The target was a GNAT family N-acetyltransferase from Methanomicrobiales.

Target sequence: MVLHIRTADTQDLPILLSLYRDMHDHDEAGEEELLKAWNEIMENPAIFPFILEVNSVPVSSCMFILIPNLSRGARPFGIIENVVTGKEFRNKGYGTALISHVLELAWKKNCYKVMLLSGRKSEAVFRFYEQAGFVRGEKEGFIAYPP

Starting minibinder sequence: SKLFKLIILARYLRVLALASGDEELFKEFMKLFEEFKKYYKAGDEEKAAEKLKKMVELIGDEELMKEFEEIMR

In silico complex, binder last:
């Protein structure tokens, strides 16, 4: 079993979309809109789409966003979004390995914190993020949706 | 396009083939997958769909077969 973590390249859009089948209900965007968004992601040096592979097969992914900052000694911070592990590969430590890799990179980039919000609120999900190094309850999360 | 939806499904099926833990199944799947990619790159929708159908049949999932059929309608 060979485990490998890499950033996505321009050819990886179908891989990410295939993994996203297991993440949430299907908001079907058109091919054209998806390609446009993908090009913007690929051209943005602050966005790191990570892919974890098992025996060269992608099974988990997340998106790390590195945000420059003027406070806290001009240290950047990070945000993680779109954490997904294929249903058949959950509870095997792959998600933890991926998140730990991202945190290690963030610290090497001098981030003073990394944040995420979880829509899932089960004890297993809380334990997952806490085992990866996150602390729950440090701040209040506020979300606004379009009217 | 049908090809765009086919490649996404094919990639998903590859994850399922790996998850089976059956090395002979995965090897057979990967032979079909490489043929699928050949026709996909050539833009040959009909032959790509033929290979994908065999991949779905190899996995044996009725819901995924329905999805394939919906893509091809």
């Amino acid at each position: 079993m060979v485990l490998h973590i890499r950033t996505a390249d321009t050819q990886d859009l179908p891989i990410l979309l295939s993994l996203y089948r297991d993440m949430h209900d299907h908001d079907e965007a058109g091919e054209e809109e998806l390609l446009k968004a993908w090009n913007e992601i690929m051209e943005n040096p602050a966005i790191f789409p990570f892919i974890l592979e098992v025996n060269s097969v992608p099974v988990s992914s997340c998106m790390f966003i590195l945000i420059p900052n003027l406070s806290r000694g001009a240290r950047p911070f990070g945000i993680i979004e779109n954490v997904v592990t294929g249903k058949e590969f959950r509870n095997k430590g792959y998600g933890t390995a991926l998140i730990s890799h991202v945190l290690e990179l963030a610290w090497k980039k001098n981030c003073y914190k990394v944040m995420l919000l979880s829509g899932r609120k089960s004890e297993a999900v809380f334990r997952f993020y806490e085992q990866a190094g996150f602390v729950r309850g440090e701040k209040e999360g506020f979300i606004a949706y379009p009217p | 396009s049908k090809l765009f939806k086919l490649i996404i499904l094919a990639r998903y099926l590859r994850v399922l083939a790996l998850a089976s833990g059956d090395e002979e199944l995965f090897k057979e799947f990967m032979k079909l997958f490489e043929e699928f990619k050949k026709y996909y790159k050539a833009g040959d929708e009909e032959k790509a769909a033929e290979k994908l159908k065999k991949m779905v049949e190899l996995i044996g999932d009725e819901e995924l077969m329905k999805e394939f059929e919906e893509i091809m309608r």

All structures and binding effects described here were predicted by computation, and none was measured in an experiment.

The first trial applied I8N + Y12W to the first helix of the starting binder, which served as the working design. Binder I8 had rested against target P14, L17 and S18, while binder Y12 had contacted target S18 and R21 and formed a hydrogen bond with target D22. The predicted effect was strongly negative, and both substitutions were discarded. The variant could not be placed on the target with confidence, so no new contacts could be assigned. A polar amide may have suited the surface around P14 and L17 poorly, and the larger indole may not have fitted in place of tyrosine, but the two effects could not be separated.

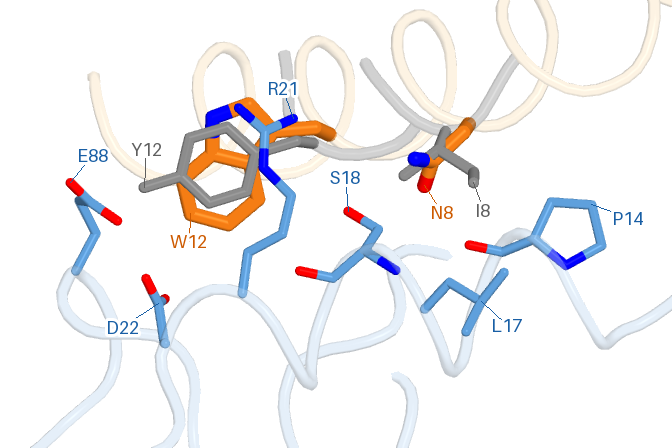
The I8N + Y12W substitutions beside target P14, L17, S18, R21, D22 and E88, with old side chains in gray, new ones in orange and target residues in blue. Only one of the repeated predictions is pictured each time, with dashes for its possible hydrogen bonds; the discussion ignores those that don't recur across predictions.

Trial 2 tested Y12M, replacing the binder tyrosine that lay against target S18 and R21 and hydrogen-bonded to D22. This was predicted to be very harmful. No reliable binding arrangement emerged. Methionine is hydrophobic but has neither a flat ring nor a hydroxyl, which suggested that a flexible, greasy chain could not stand in for tyrosine at this polar part of the target.

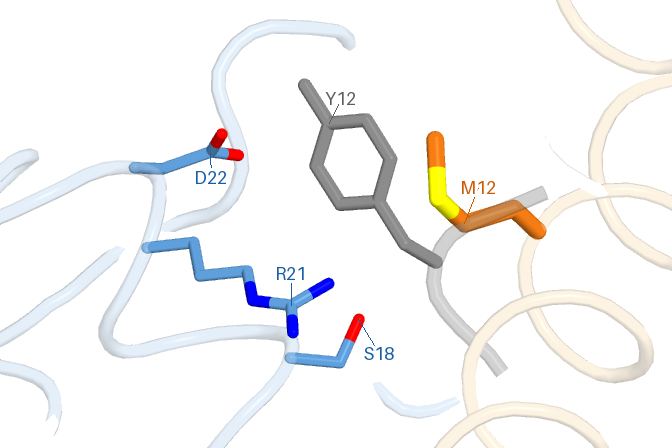
Binder substitution Y12M with target S18, R21 and D22.

In trial 3, F4L altered a phenylalanine near the start of the binder's first helix, where it had been in contact with target L13, L17, E31 and L34. The variant was inferior by the score, and F4 was retained. Its position on the target was uncertain. Since leucine preserved hydrophobic character, the likely shortcoming was size and shape: the smaller side chain may not have spanned the target leucines as the phenyl ring did.

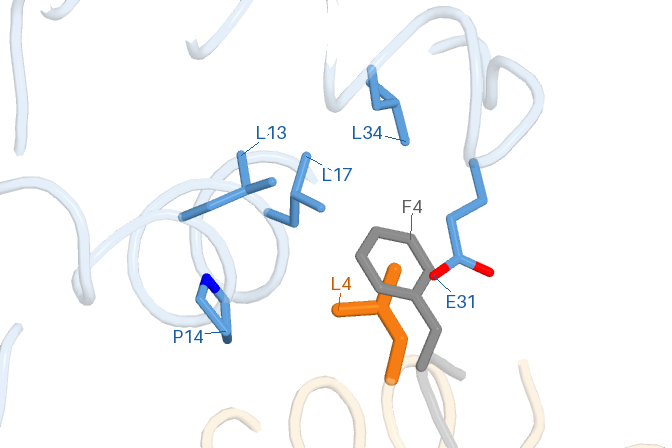
Binder substitution F4L with target L13, P14, L17, E31 and L34.

Trial 4 introduced L18I farther along the same helix. Binder L18 had sat against a hydrophobic patch made of target V54 and V57, both in strands, and F89, in a loop. The substitution was predicted to be deleterious and was dropped. Here too the modelled complex was too uncertain to yield contacts. Isoleucine has the same volume as leucine but branches next to the backbone, which may have kept it from extending into the patch in the same way.

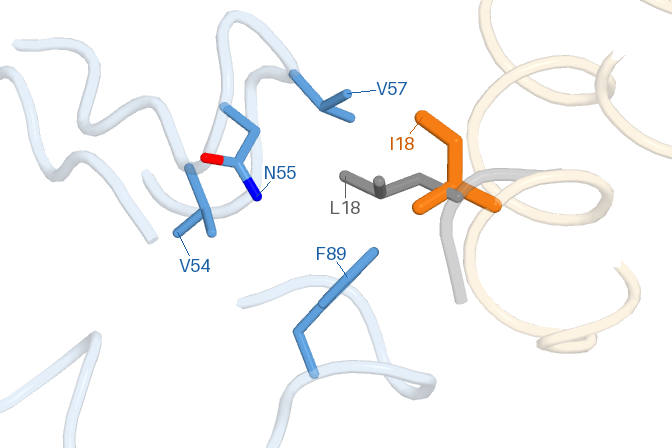
Binder substitution L18I with target V54, N55, V57 and F89.

Trial 5 examined I8S, at the binder isoleucine that touched target P14, L17 and S18. The predicted effect was negative by a wide margin, and no dependable pose was found. Serine is small and polar, so it probably offered too little nonpolar surface to cover this face of the target helix.

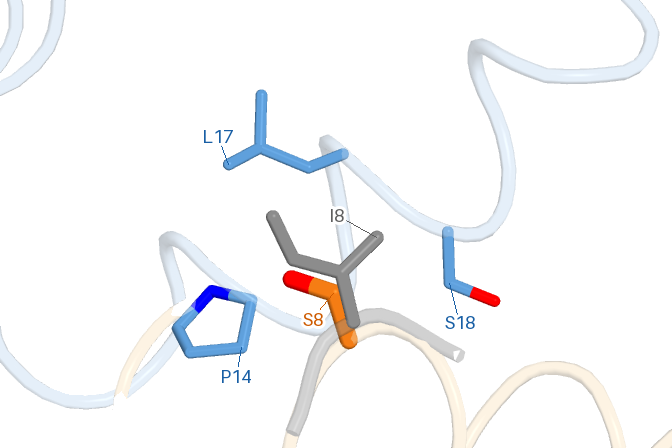
Binder substitution I8S with target P14, L17 and S18.

With Y12E, trial 6 placed an acidic residue where the binder tyrosine had met target S18, R21 and D22. The result was far inferior by the score, leaving the working design unchanged. The variant had no well-defined placement. Although glutamate could in principle pair with target R21, it would also bring negative charge close to target D22, and binder E67 already formed a salt bridge with that arginine. Loss of the aromatic ring was another plausible cost, shared with Y12M.

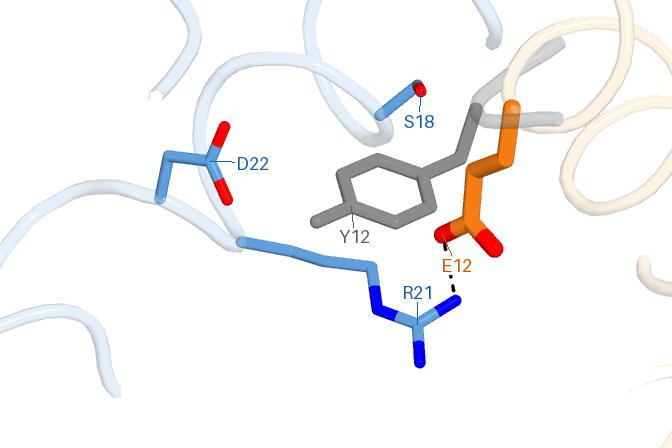
Binder substitution Y12E with target S18, R21 and D22.

Trial 7 combined F4K + A19H, at opposite ends of the binder's first helix. Binder F4 had touched target L13, L17, E31 and L34, and binder A19 had lain against target E88 and F89. The pair was predicted to be strongly deleterious, and neither substitution was kept. The prediction did not settle on a trustworthy complex. Lysine would have put a charge among the target leucines, and histidine might have crowded a space occupied by a methyl group, but the share of each was unknown.

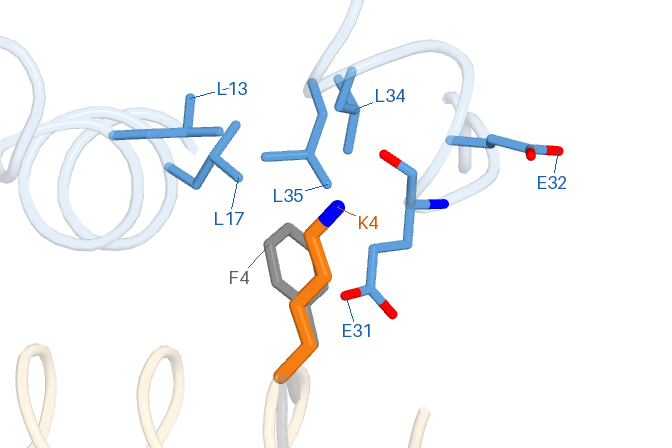
The F4K substitution of trial 7, laid onto the earlier design's pose, with target L13, L17, E31, E32, L34 and L35.

Trial 8 paired I8T + R14Q. Binder I8 had contacted target P14, L17 and S18, and binder R14 had lain against target V57. The predicted effect was strongly positive, and this variant became the working design. Binder T8 still touched target L17 and S18 but no longer reached P14, while binder Q14 stayed against V57. Binder Y12 lost its contact with target S18 and its hydrogen bond to D22, so that bond was evidently not required for a favorable prediction.

These contacts did not explain the gain, and the trial did not separate the two substitutions. One possibility was that neutral glutamine was easier than charged arginine to accommodate beside a valine. Threonine, unlike serine or asparagine, also retained the branching and a methyl group of isoleucine, which may have made it tolerable.

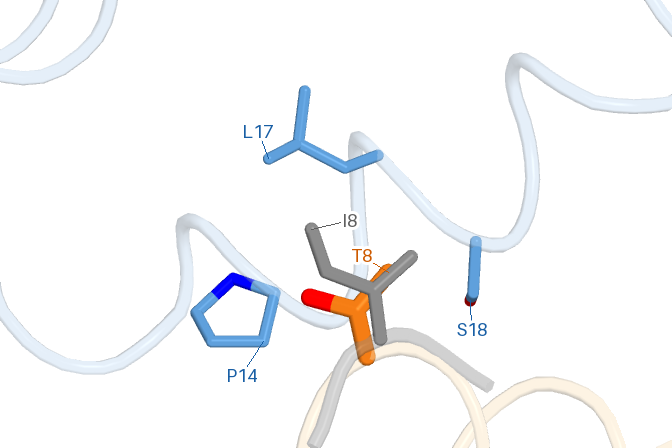
The I8T substitution of trial 8 with target P14, L17 and S18.

Trial 9 added R11Y to the new working design, replacing a binder arginine that had rested on target P14 and I15. This was predicted to be beneficial and was carried forward. Binder Y11 contacted the same residues, so the advantage presumably lay in the quality of the fit. Aromatic rings often stack well against proline, and tyrosine could cover P14 and I15 without bringing a charge to their nonpolar surfaces.

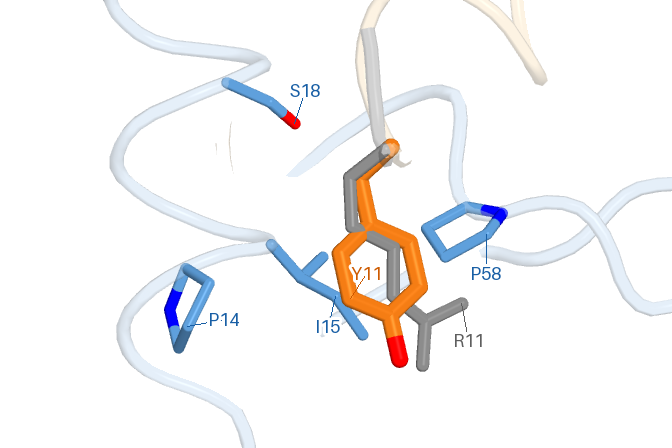
Binder substitution R11Y with target P14, I15, S18 and P58.

In trial 10 the substitutions were F4Y + T8F. Binder F4 had contacted target L13, L17, E31 and L34, and binder T8, one helical turn away, had touched target L17 and S18. By the score, the variant was far inferior to the working design, and it was set aside. Binder Y4 touched only target E31, binder F8 touched only target L17, and the backbone hydrogen bond from binder S1 to target E31 disappeared. The added hydroxyl, the bulk at position 8, or both may have displaced this end of the helix from the target leucines.

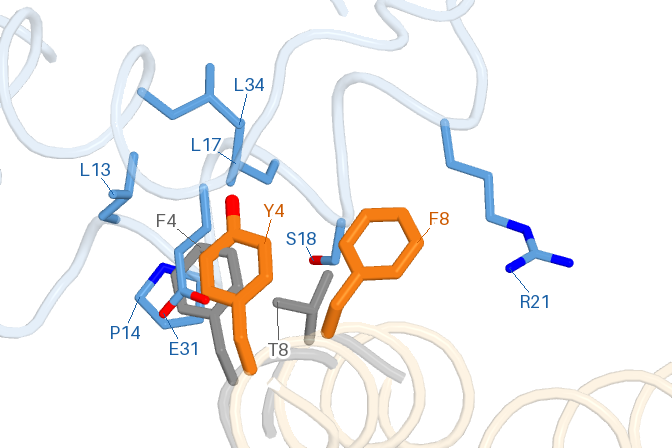
Binder substitutions F4Y + T8F with target L13, P14, L17, S18, R21, E31 and L34.

Trial 11 reversed a charge in the binder's second helix with K38E. The original lysine had made no persistent contact with the target. The substitution was predicted to be neutral, and the working design kept K38. The glutamate made no persistent contact either, consistent with a position too far from the interface for its charge to matter much.

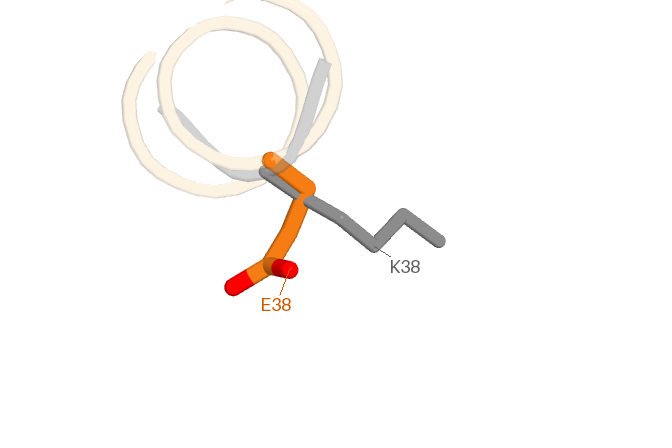
Binder substitution K38E, with no target residue near enough to be drawn.

Trial 12 brought together Y12Q + L18F. In the working design, binder Y12 touched target R21, and binder L18 touched target V54, V57 and F89. The predicted effect was negative, and the pair was not adopted. Binder Q12 remained against target R21 and formed a hydrogen bond with it, while binder F18 kept the contacts of leucine and also reached target N55. Additional contacts thus did not guarantee a better prediction. The loss of the tyrosine ring, an awkward fit of the larger phenylalanine, or both could have been responsible.

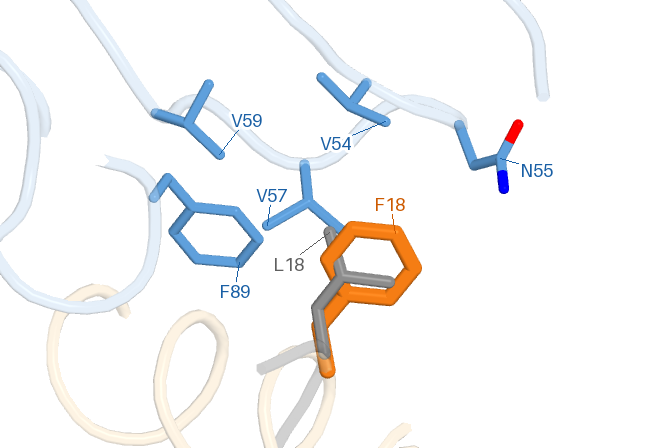
The L18F substitution of trial 12 with target V54, N55, V57, V59 and F89.

Trial 13 tested Y11M at the binder tyrosine lying on target P14 and I15. It was predicted to be very harmful, so Y11 stayed. Binder M11 touched the same residues, and binder Y12 regained its contact with target S18, so the contacts alone did not account for the decline. Both arginine and methionine had now fared worse than tyrosine here, suggesting that a broad, rigid ring suited this surface better than a flexible chain, whether charged or not.

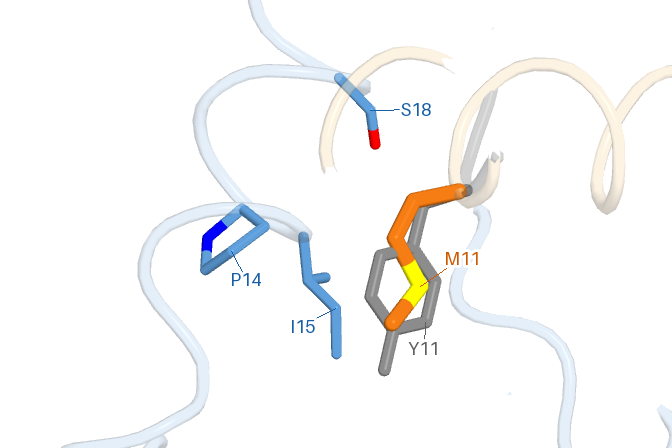
Binder substitution Y11M with target P14, I15 and S18.

Trial 14 made Y12M + L18F, again replacing the binder tyrosine beside target R21 and the binder leucine on target V54, V57 and F89. The combination was inferior by the score and was rejected. Binder M12 lay against target R21, and binder F18 once more added target N55 to the contacts of leucine. Y12M had been unfavorable by itself in the starting design, so loss of the tyrosine might have sufficed to explain the result. The effect of L18F alone remained unknown.

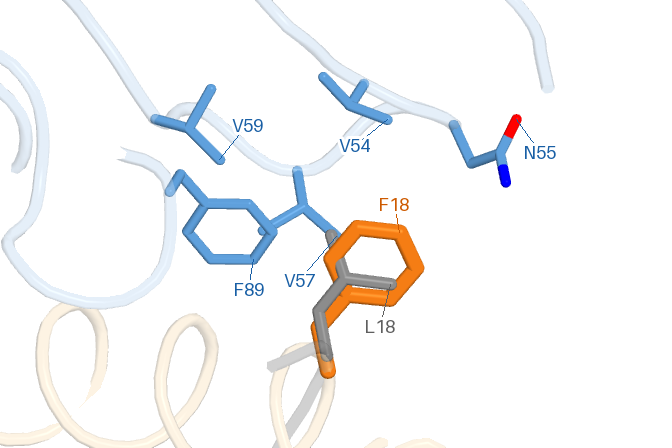
The L18F substitution of trial 14 with target V54, N55, V57, V59 and F89.

Trial 15 changed only the binder leucine that contacted target V54, V57 and F89, through L18M. This was predicted to be harmless but brought no clear gain, and L18 was kept. Binder M18 touched the same patch. Methionine resembles leucine in size and, unlike isoleucine, is unbranched next to the backbone, which probably allowed it to occupy a similar space.

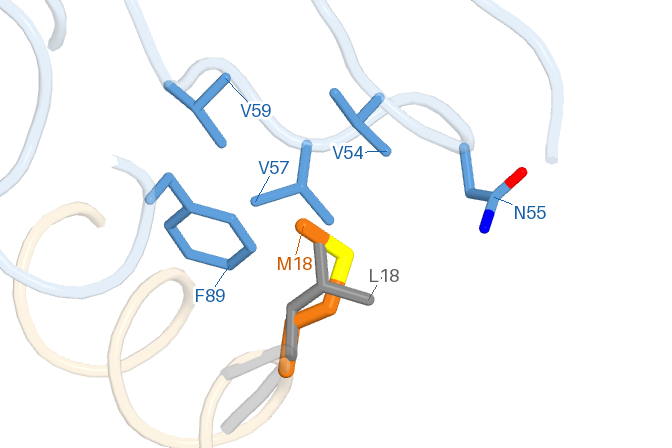
Binder substitution L18M with target V54, N55, V57, V59 and F89.

Trial 16 applied T8I, returning isoleucine to the position where binder T8 touched target L17 and S18. The predicted effect was positive, and the substitution entered the working design. Binder I8 kept those contacts and recovered the one with target P14, probably because its longer hydrocarbon branch covered more of the target helix. This also implied that the gain in trial 8 had come from R14Q in spite of I8T, although R14Q was never tested alone.

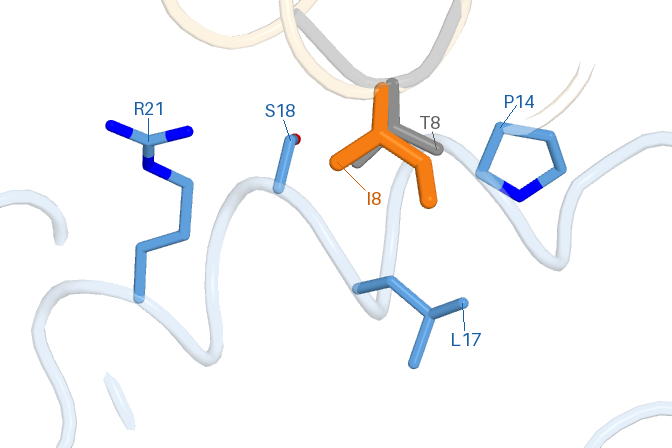
Binder substitution T8I with target P14, L17, S18 and R21.

The best design overall was that of trial 16, which differed from the start by R11Y + R14Q.

Final minibinder sequence: SKLFKLIILAYYLQVLALASGDEELFKEFMKLFEEFKKYYKAGDEEKAAEKLKKMVELIGDEELMKEFEEIMR

It was far superior to the starting design by the score, and its interface was predicted with confidence.

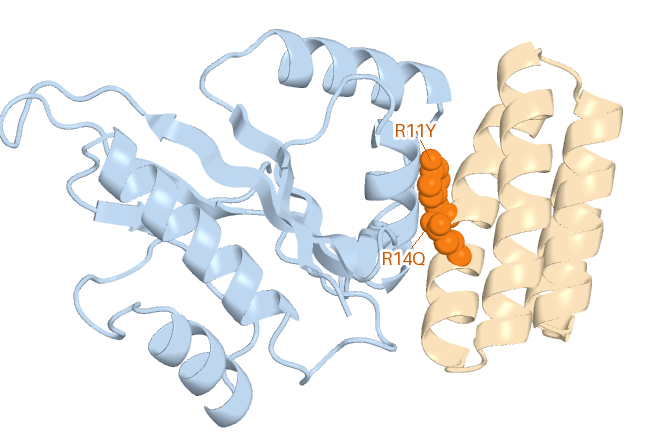
The final complex, with the target in pale blue, the binder in pale orange and the side chains that differ from the start as orange spheres.

Taken together, the predictions favored a binder whose first helix covered both the helical surface and the neighboring strand-and-loop patch of the target. On the helical side, they favored phenylalanine at binder position 4 against target L13, L17, E31 and L34, isoleucine at position 8 against target P14, L17 and S18, and tyrosines at position 11, over target P14 and I15, and position 12, beside target R21. On the other side, they appeared to prefer neutral glutamine to arginine at binder position 14 next to target V57, and accepted leucine or methionine at position 18 against target V54, V57 and F89.

Other modelled contacts were never probed individually. Binder I7 touched target P14, binder V15, L16 and A19 lay along the target loop bearing E88 and F89, and binder F26 met target V57. The backbone of binder S1 hydrogen-bonded to target E31, and binder E67 formed a salt bridge with target R21.

The predictions disfavored a smaller side chain at binder position 4, small polar residues at position 8, flexible chains in place of either tyrosine, and branching next to the backbone at position 18. Across the interface, they appeared to reward a close match of side-chain shape to the target more than the addition of a contact or hydrogen bond.